Client: What surface does this minibinder cover on its target, an oomycete methyltransferase domain-containing protein?

The target sequence is: MATSRSRVRQLVLEAARARAHAALTLQGEQGNSELFAPFSPSPVAVIDAVWRKLEEKQVQLTPGDLLVDLGCGDGRWLVSGVQRFGCNAFGVELDENLVKRARDQVTQQNLQLQIRVDQGDVMLADISDAKLVIVYAFAESLAGIAERLQMQLKGDASVLSIGKWVGSWRRAFKI

The starting binder is: MEKATLRKLGDNKYLVNLIFEIEDDGEIYYVNVTFTKEADSDEDLIEEVKKLGFEIVAILELAQ

This is the structural model for those sequences.
């Protein structure tokens, strides 16, 4: 049990480090600070497509539900979900600058009553009341992380894990 | 192609993983949705998941 939680934390931290490394690599290659941010969160079009897919498969949120984003970045999954479903949302993010950006976005959209953003370790957050948990991870780890998180939730909850292609994933996934 | 894996938890309970892709601007995002489902048998669950439009690619046992 403790070993299981340690492994999930490690995988989530490794995915976050890989995202930060990729963002820094792209920044250095382009050499243009105006066009490059330290990380590139999920495009809004991808988030919208995910919501549509969940609705097509009858997996959706209602106003009484709680959406959680573990590693919420600038909070765009939280804002998008609350605006689309009318639910409440809770985000956890370790990076102080990203927490500030997320809280500013929530305030700008007048969603402070529905959305809370905490700075902290994603694995120490209490997610037991979540109806849907979102986590970004390596493609090879998506099911494993999601299953371990699901075991911490009530039986009617779901975990959505999402990740972009990384070179080694492409070869392994296709074989 | 939309795929699924099932993990048997015992007591007519399963972990279901639904797997799909989202393409945006030439990039592919891999998405996995996991939830718990009760079913009277493996066959009943398999039929339900197939009706959602997913092909089952693995049925896994609970680790001992």
């Amino acid at each position: 049990m403790a070993t299981s939680r340690s492994r999930v934390r490690q995988l989530v931290l490794e995915a976050a480090r890989a995202r930060a490394h990729a963002a820094l690599t792209l920044q250095g290659e382009q050499g243009n600070s105006e066009l490059f941010a330290p990380f590139s969160p999920s495009p809004v079009a991808v988030i919208d497509a995910v919501w549509r897919k969940l609705e097509e498969k009858q997996v959706q949120l209602t106003p009484g539900d709680l959406l959680v984003d573990l590693g919420c970045g600038d909070g765009r999954w939280l804002v998008s979900g609350v605006q689309r479903f009318g639910c409440n949302a809770f985000g956890v993010e370790l990076d102080e600058n990203l927490v500030k950006r997320a809280r500013d976005q929530v305030t700008q959209q007048n969603l402070q009553l529905q959305i809370r953003v905490d700075q902290g370790d994603v694995m120490l957050a209490d997610i037991s009341d979540a109806k849907l948990v979102i986590v970004y991870a390596f493609a090879e780890s998506l099911a494993g992380i999601a299953e371990r998180l699901q075991m911490q939730l009530k039986g009617d909850a779901s975990v959505l894990s999402i990740g972009k292609w990384v070179g080694s994933w492409r070869r392994a996934f296709k074989i | 192609m939309e795929k699924a894996t099932l993990r048997k938890l015992g007591d007519n309970k399963y972990l279901v993983n639904l797997i799909f892709e989202i393409e945006d601007d030439g990039e592919i995002y891999y998405v996995n949705v996991t939830f718990t489902k009760e079913a009277d048998s493996d066959e009943d669950l398999i039929e339900e998941v197939k009706k959602l439009g997913f092909e089952i690619v693995a049925i896994l046992e609970l680790a001992q």

Consultant: It covers an exposed strand and the flanking helices, pairing its own third strand with target V159, S161 and G163. Every structure and outcome here is computed, not measured. Replacements are always in the binder. Residues numbered above 64 belong to the target, and I flag its lower-numbered ones.

Client: Take R7K, V31H and F35W. R7 forms a salt bridge with E147, V31 rests against L160 and I162, and F35 meets S158.

Consultant: That is a large predicted loss. K7 keeps the bridge, H31 adds target V50 and W35 adds target V59, but N17 leaves E147. Polar histidine may suit its greasy surroundings poorly.

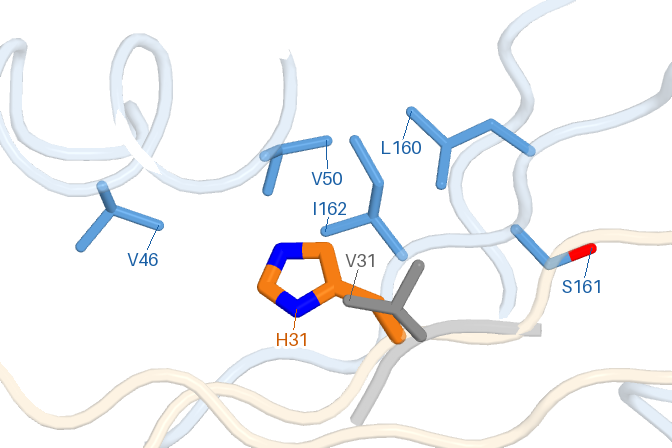
V31H near target L160 and I162, with the old side chain gray, the new orange and target residues blue. Here and below, any dashes link polar atoms that lie close in one sampled model; the description keeps to bonds found in a majority of the models.

Client: What about E2K, Y29R and F35Y? E2 pairs with target K53 and K57, Y29 covers target P43, V46, I162 and K164, and F35 touches S158.

Consultant: They are expected to reduce affinity sharply. K2 faces the like charge of target K57, while R29 and Y35 only graze the surface. Repulsion and lost packing probably both contribute.

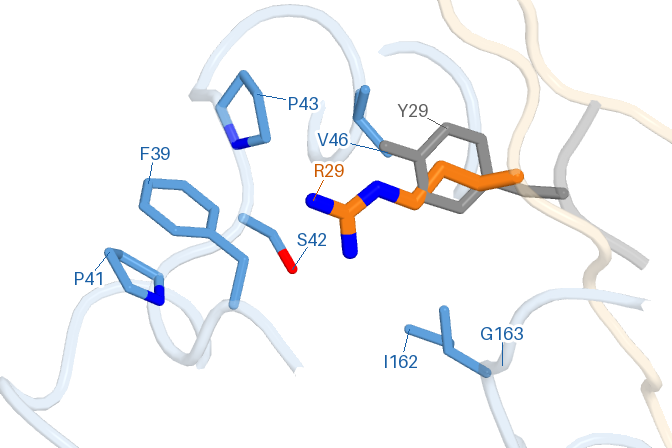
Y29R near target P43, V46 and I162.

Client: And R7Y with F54L, replacing partners of target E147 and K57, respectively?

Consultant: The pair is predicted to be harmful. L54 keeps its contact, but Y7 finds no stable partner, and L15 and N17 also leave E147. Abandoning that glutamate is the likely cost.

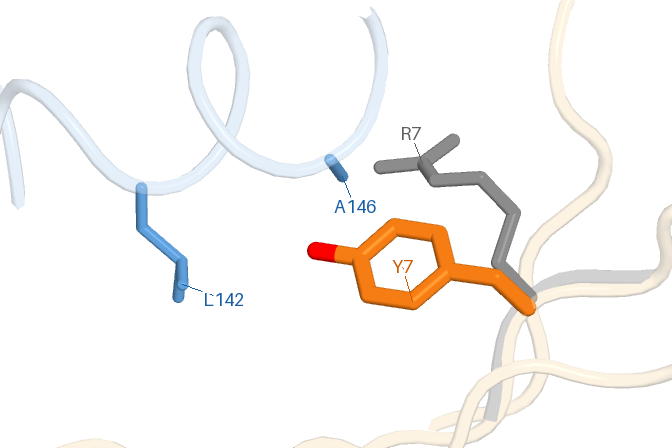
R7Y near target L142 and A146, with the old binder overlaid on the new pose.

Client: Consider F20Q, Y29H and N32D. F20 touches target K53, Y29 covers the patch around target P43, and N32 meets L142, A143 and the S161 backbone.

Consultant: The predicted loss is large. The binder cannot be placed reliably, so its new contacts are unknown. Greater polarity at several packing sites may be responsible.

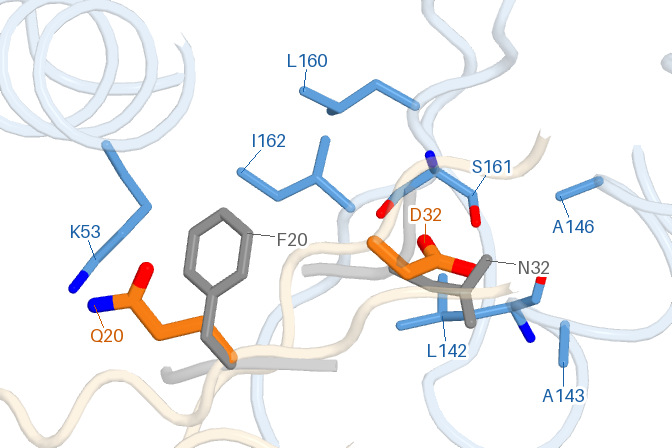
N32D and F20Q near target K53, L142 and S161, with the mutant overlaid on the earlier pose.

Client: How do R7D, I22L and E27D fare? R7 pairs with E147, I22 touches target V46 and A49, and E27 pairs with K164.

Consultant: They are expected to reduce affinity. D27 retains its salt bridge and L22 trades target V46 for V50, but D7 puts negative charge beside E147, presumably turning attraction into repulsion.

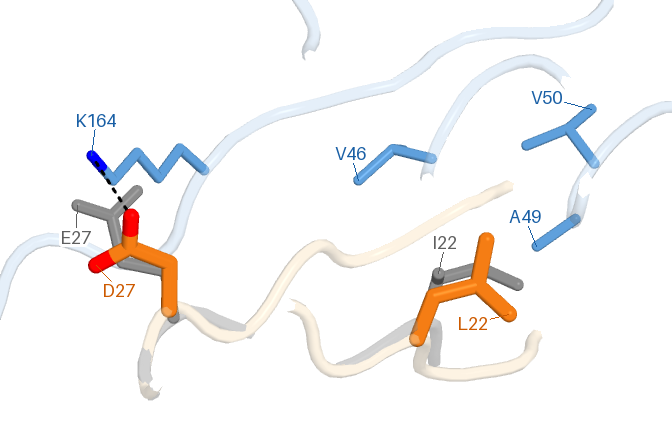
I22L and E27D with target V46, A49, V50 and K164.

Client: What of Y30L and T36E? Y30 lies against A139 and W165, while T36 skims Q150 and G155.

Consultant: This is a predicted gain, and the mutant replaces the start as the incumbent, the best so far and the basis for further replacements. L30 keeps a backbone bond to G163 and now touches L142, and N32 gains a hydrogen bond to S161. E36 remains peripheral, so leucine's nonpolar fit is a plausible, unisolated cause.

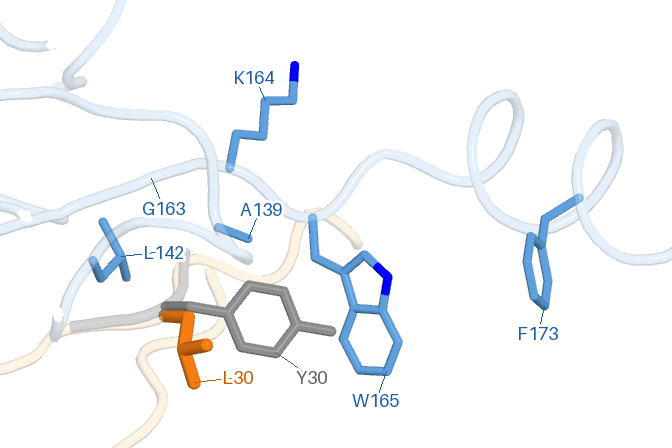
Y30L among target A139, L142, G163 and W165.

Client: Suppose we make Y29W, V31A and N32A. Y29 covers its patch and bonds to target P41's backbone, V31 touches L160 and I162, and N32 meets L142, A143 and S161.

Consultant: A large loss is predicted, and the binder shifts. W29 spreads widely, but A31 hardly reaches the target and A32 keeps only its backbone bond. The alanines probably leave the paired strand underpacked.

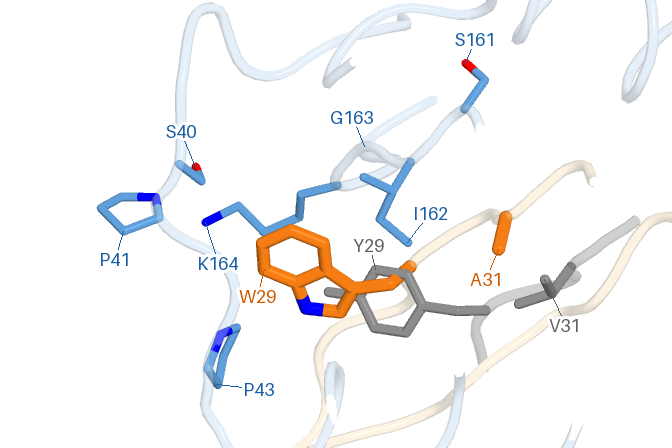
Y29W and V31A near target P43, S161, I162 and K164.

Client: How about N17L, I22F and L30M? N17 hydrogen-bonds to E147, I22 meets target V46 and A49, and L30 touches L142.

Consultant: These are predicted to be harmful. L17 touches A143 and E147 without the hydrogen bond, F22 moves from target V46 toward V50 and K53, and M30 loses L142. Any of those changes could matter.

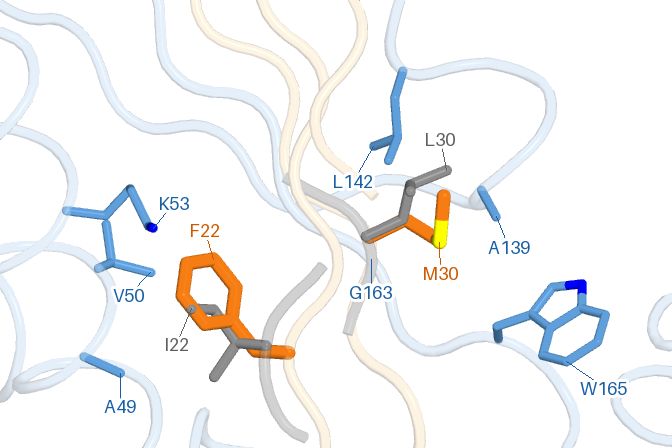
L30M and I22F with target A49, V50, K53 and L142.

Client: And just R7K with V31A, at the E147 bridge and the contact with L160 and I162?

Consultant: Reduced affinity is expected. K7 only brushes E147, A31 keeps I162 alone, and V33 also loses L160. Alanine seems too small to cover this nonpolar stretch.

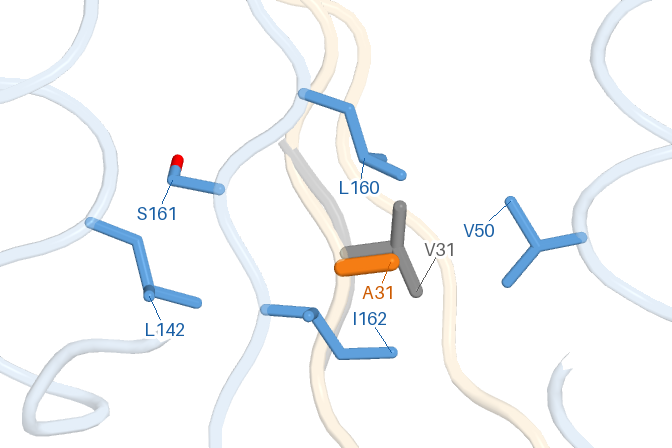
V31A beside target L160 and I162.

Client: Take Y29W, E36R and I56V. Y29 occupies the patch around target P43, E36 skims Q150, G155 and A157, and I56 has no stable target contact.

Consultant: Together they are expected to enhance affinity, and this mutant becomes the incumbent. W29 covers the patch plus target S42. R36 hydrogen-bonds to Q150 and to the backbones of Q150 and L153, and lies against M151. V56 stays unengaged. The broader ring and arginine's long, hydrogen-donating side chain may both help.

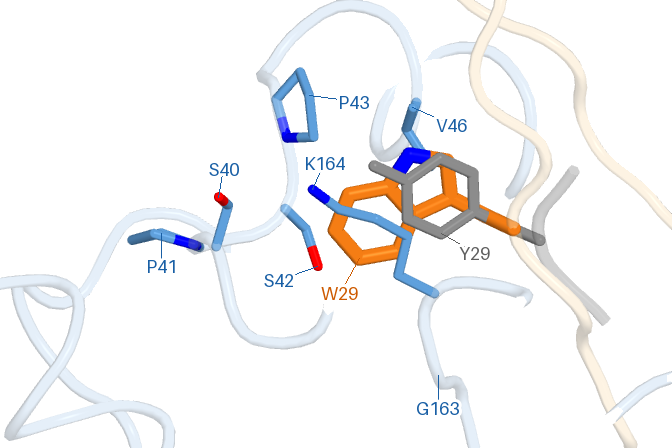
Y29W among target S42, P43, V46 and K164.

Client: What happens with R7K, W29Y and N32A? R7 holds E147, W29 that patch, and N32 meets L142, A143 and S161.

Consultant: There is a predicted loss. K7 keeps the salt bridge, but Y29 gives up target S42, A32 retains only backbone pairing, and N17 leaves E147. These subtractions probably add up.

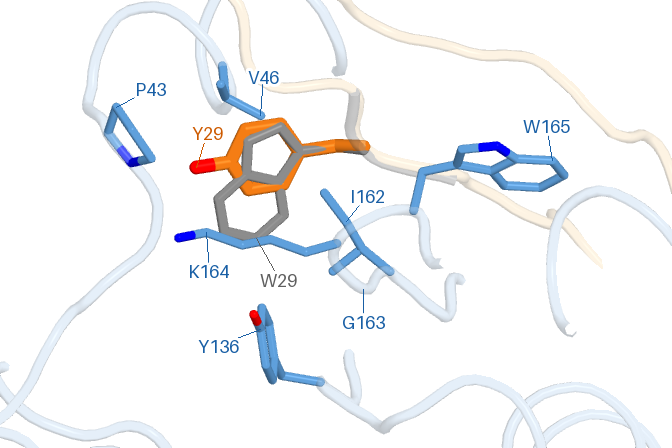
W29Y near target P43, V46, I162 and K164.

Client: Consider N17F, I22W and I28L. N17 bonds to E147, I22 touches target V46 and A49, and I28 meets W165 through backbone and side chain.

Consultant: The combination is predicted to be very harmful. L28 preserves its contacts, but F17 loses the hydrogen bond, W22 leaves target V46 for V50 and K53, and N32 separates from L142 and A143. The bulky rings may disturb the fit.

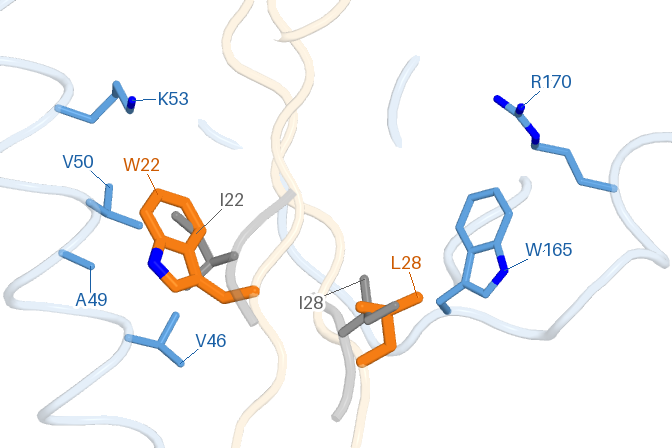
I22W and I28L with target A49, V50, K53 and W165.

Client: And T34M with F54E? T34 touches A146, E147 and Q150, and F54 leans on target K57.

Consultant: They bring a large predicted loss. M34 keeps its backbone pairing but trades Q150 for A143, E54 has no lasting contact, and N17 leaves E147. An opposite charge apparently does not replace packing along that lysine.

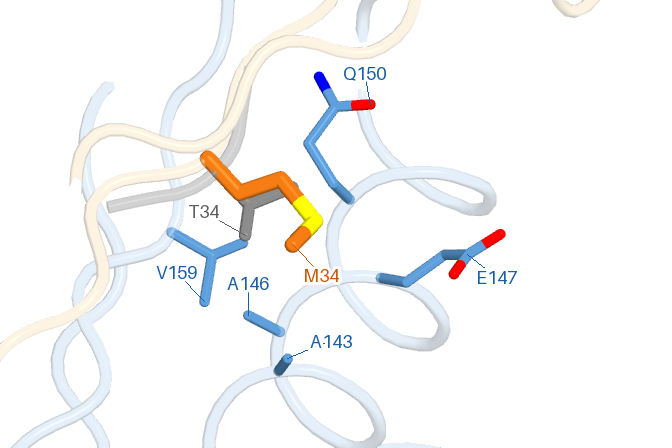
T34M among target A143, A146, E147 and Q150.

Client: What about R36K and G53S? R36 engages Q150, M151 and L153, while G53 grazes target K57.

Consultant: They are predicted to be harmless, with about the same result, so the incumbent stays. K36 touches Q150 and M151 without the hydrogen bonds, and S53 remains marginal. Length and positive charge may matter more than those bonds.

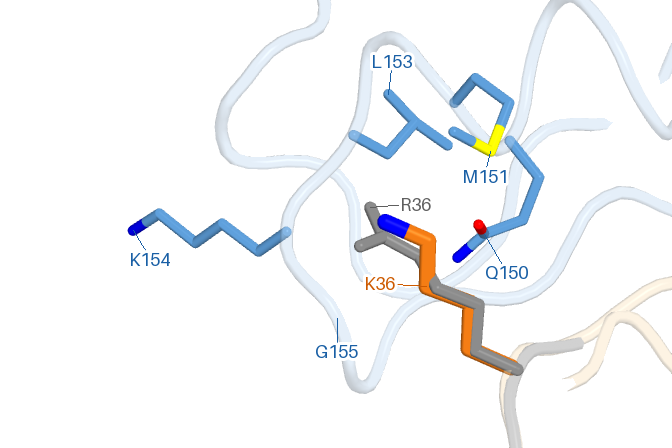
R36K near target Q150, M151 and L153.

Client: How do F20L and R36E compare? F20 lies against target K53, and R36 holds the region around Q150.

Consultant: The prediction is a loss. L20 keeps its contact, but E36 merely skims Q150, G155 and A157, and L15 loses M151. Glutamate seems to fill this site less well, though the smaller L20 could contribute.

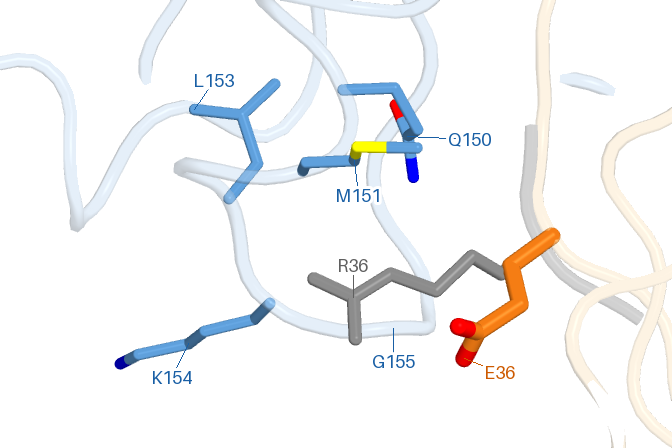
R36E near target Q150, M151 and G155.

Client: And T5I, R7K and R36T? T5 touches I175, R7 pairs with E147, and R36 engages Q150, M151 and L153.

Consultant: This mutant is expected to reduce affinity. I5 loses I175, while K7 keeps its contacts. T36 touches Q150 and bonds to the G155 backbone but misses M151. Thinner packing is a plausible explanation.

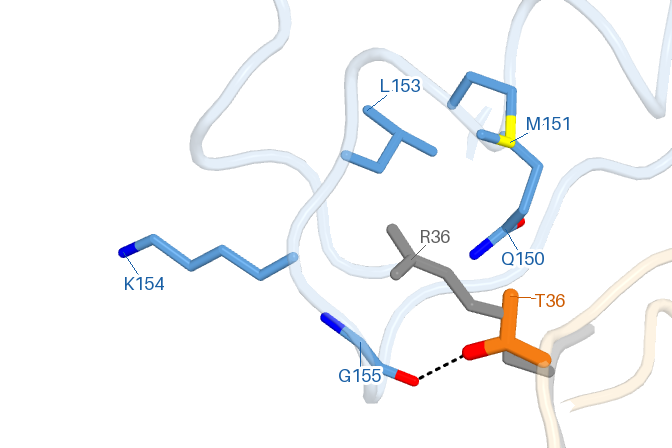
R36T beside target Q150, M151 and G155.

Client: Which design comes out best overall?

Consultant: The incumbent carrying Y29W, Y30L, T36R and I56V relative to the start. It is a predicted gain over that design, with a confidently modelled interface.

Its sequence is: MEKATLRKLGDNKYLVNLIFEIEDDGEIWLVNVTFRKEADSDEDLIEEVKKLGFEVVAILELAQ

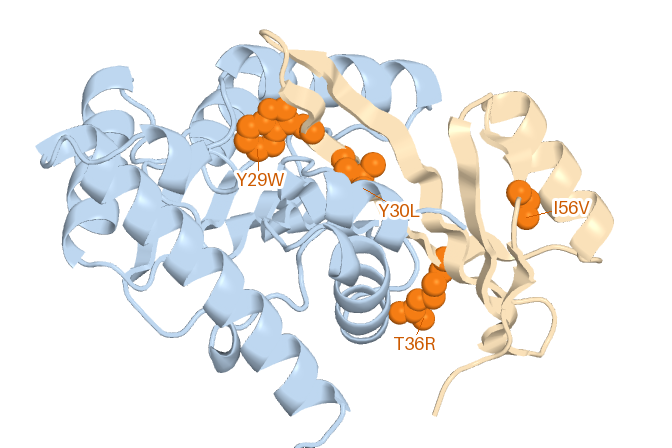
The whole final complex, target pale blue and binder pale orange, with side chains that differ from the start as orange spheres.

Client: What does this target want from a binder?

Consultant: The predictions favor a strand paired with target V159, S161, G163 and W165. Along it, they favor a broad aromatic at binder position 29, leucine at 30, valine at 31 over L160 and I162, asparagine at 32, threonine at 34, and long, positive arginine or lysine at 36. Nearby, they favor R7 and N17 holding E147, I22 against target V46, and F20 and F54 along target K53 and K57.

They disfavor like charges beside target E147 or K57, alanines in the paired strand's middle, and bulky rings at binder positions 17 and 22. Every mutant combines replacements, so each single-position preference remains an inference.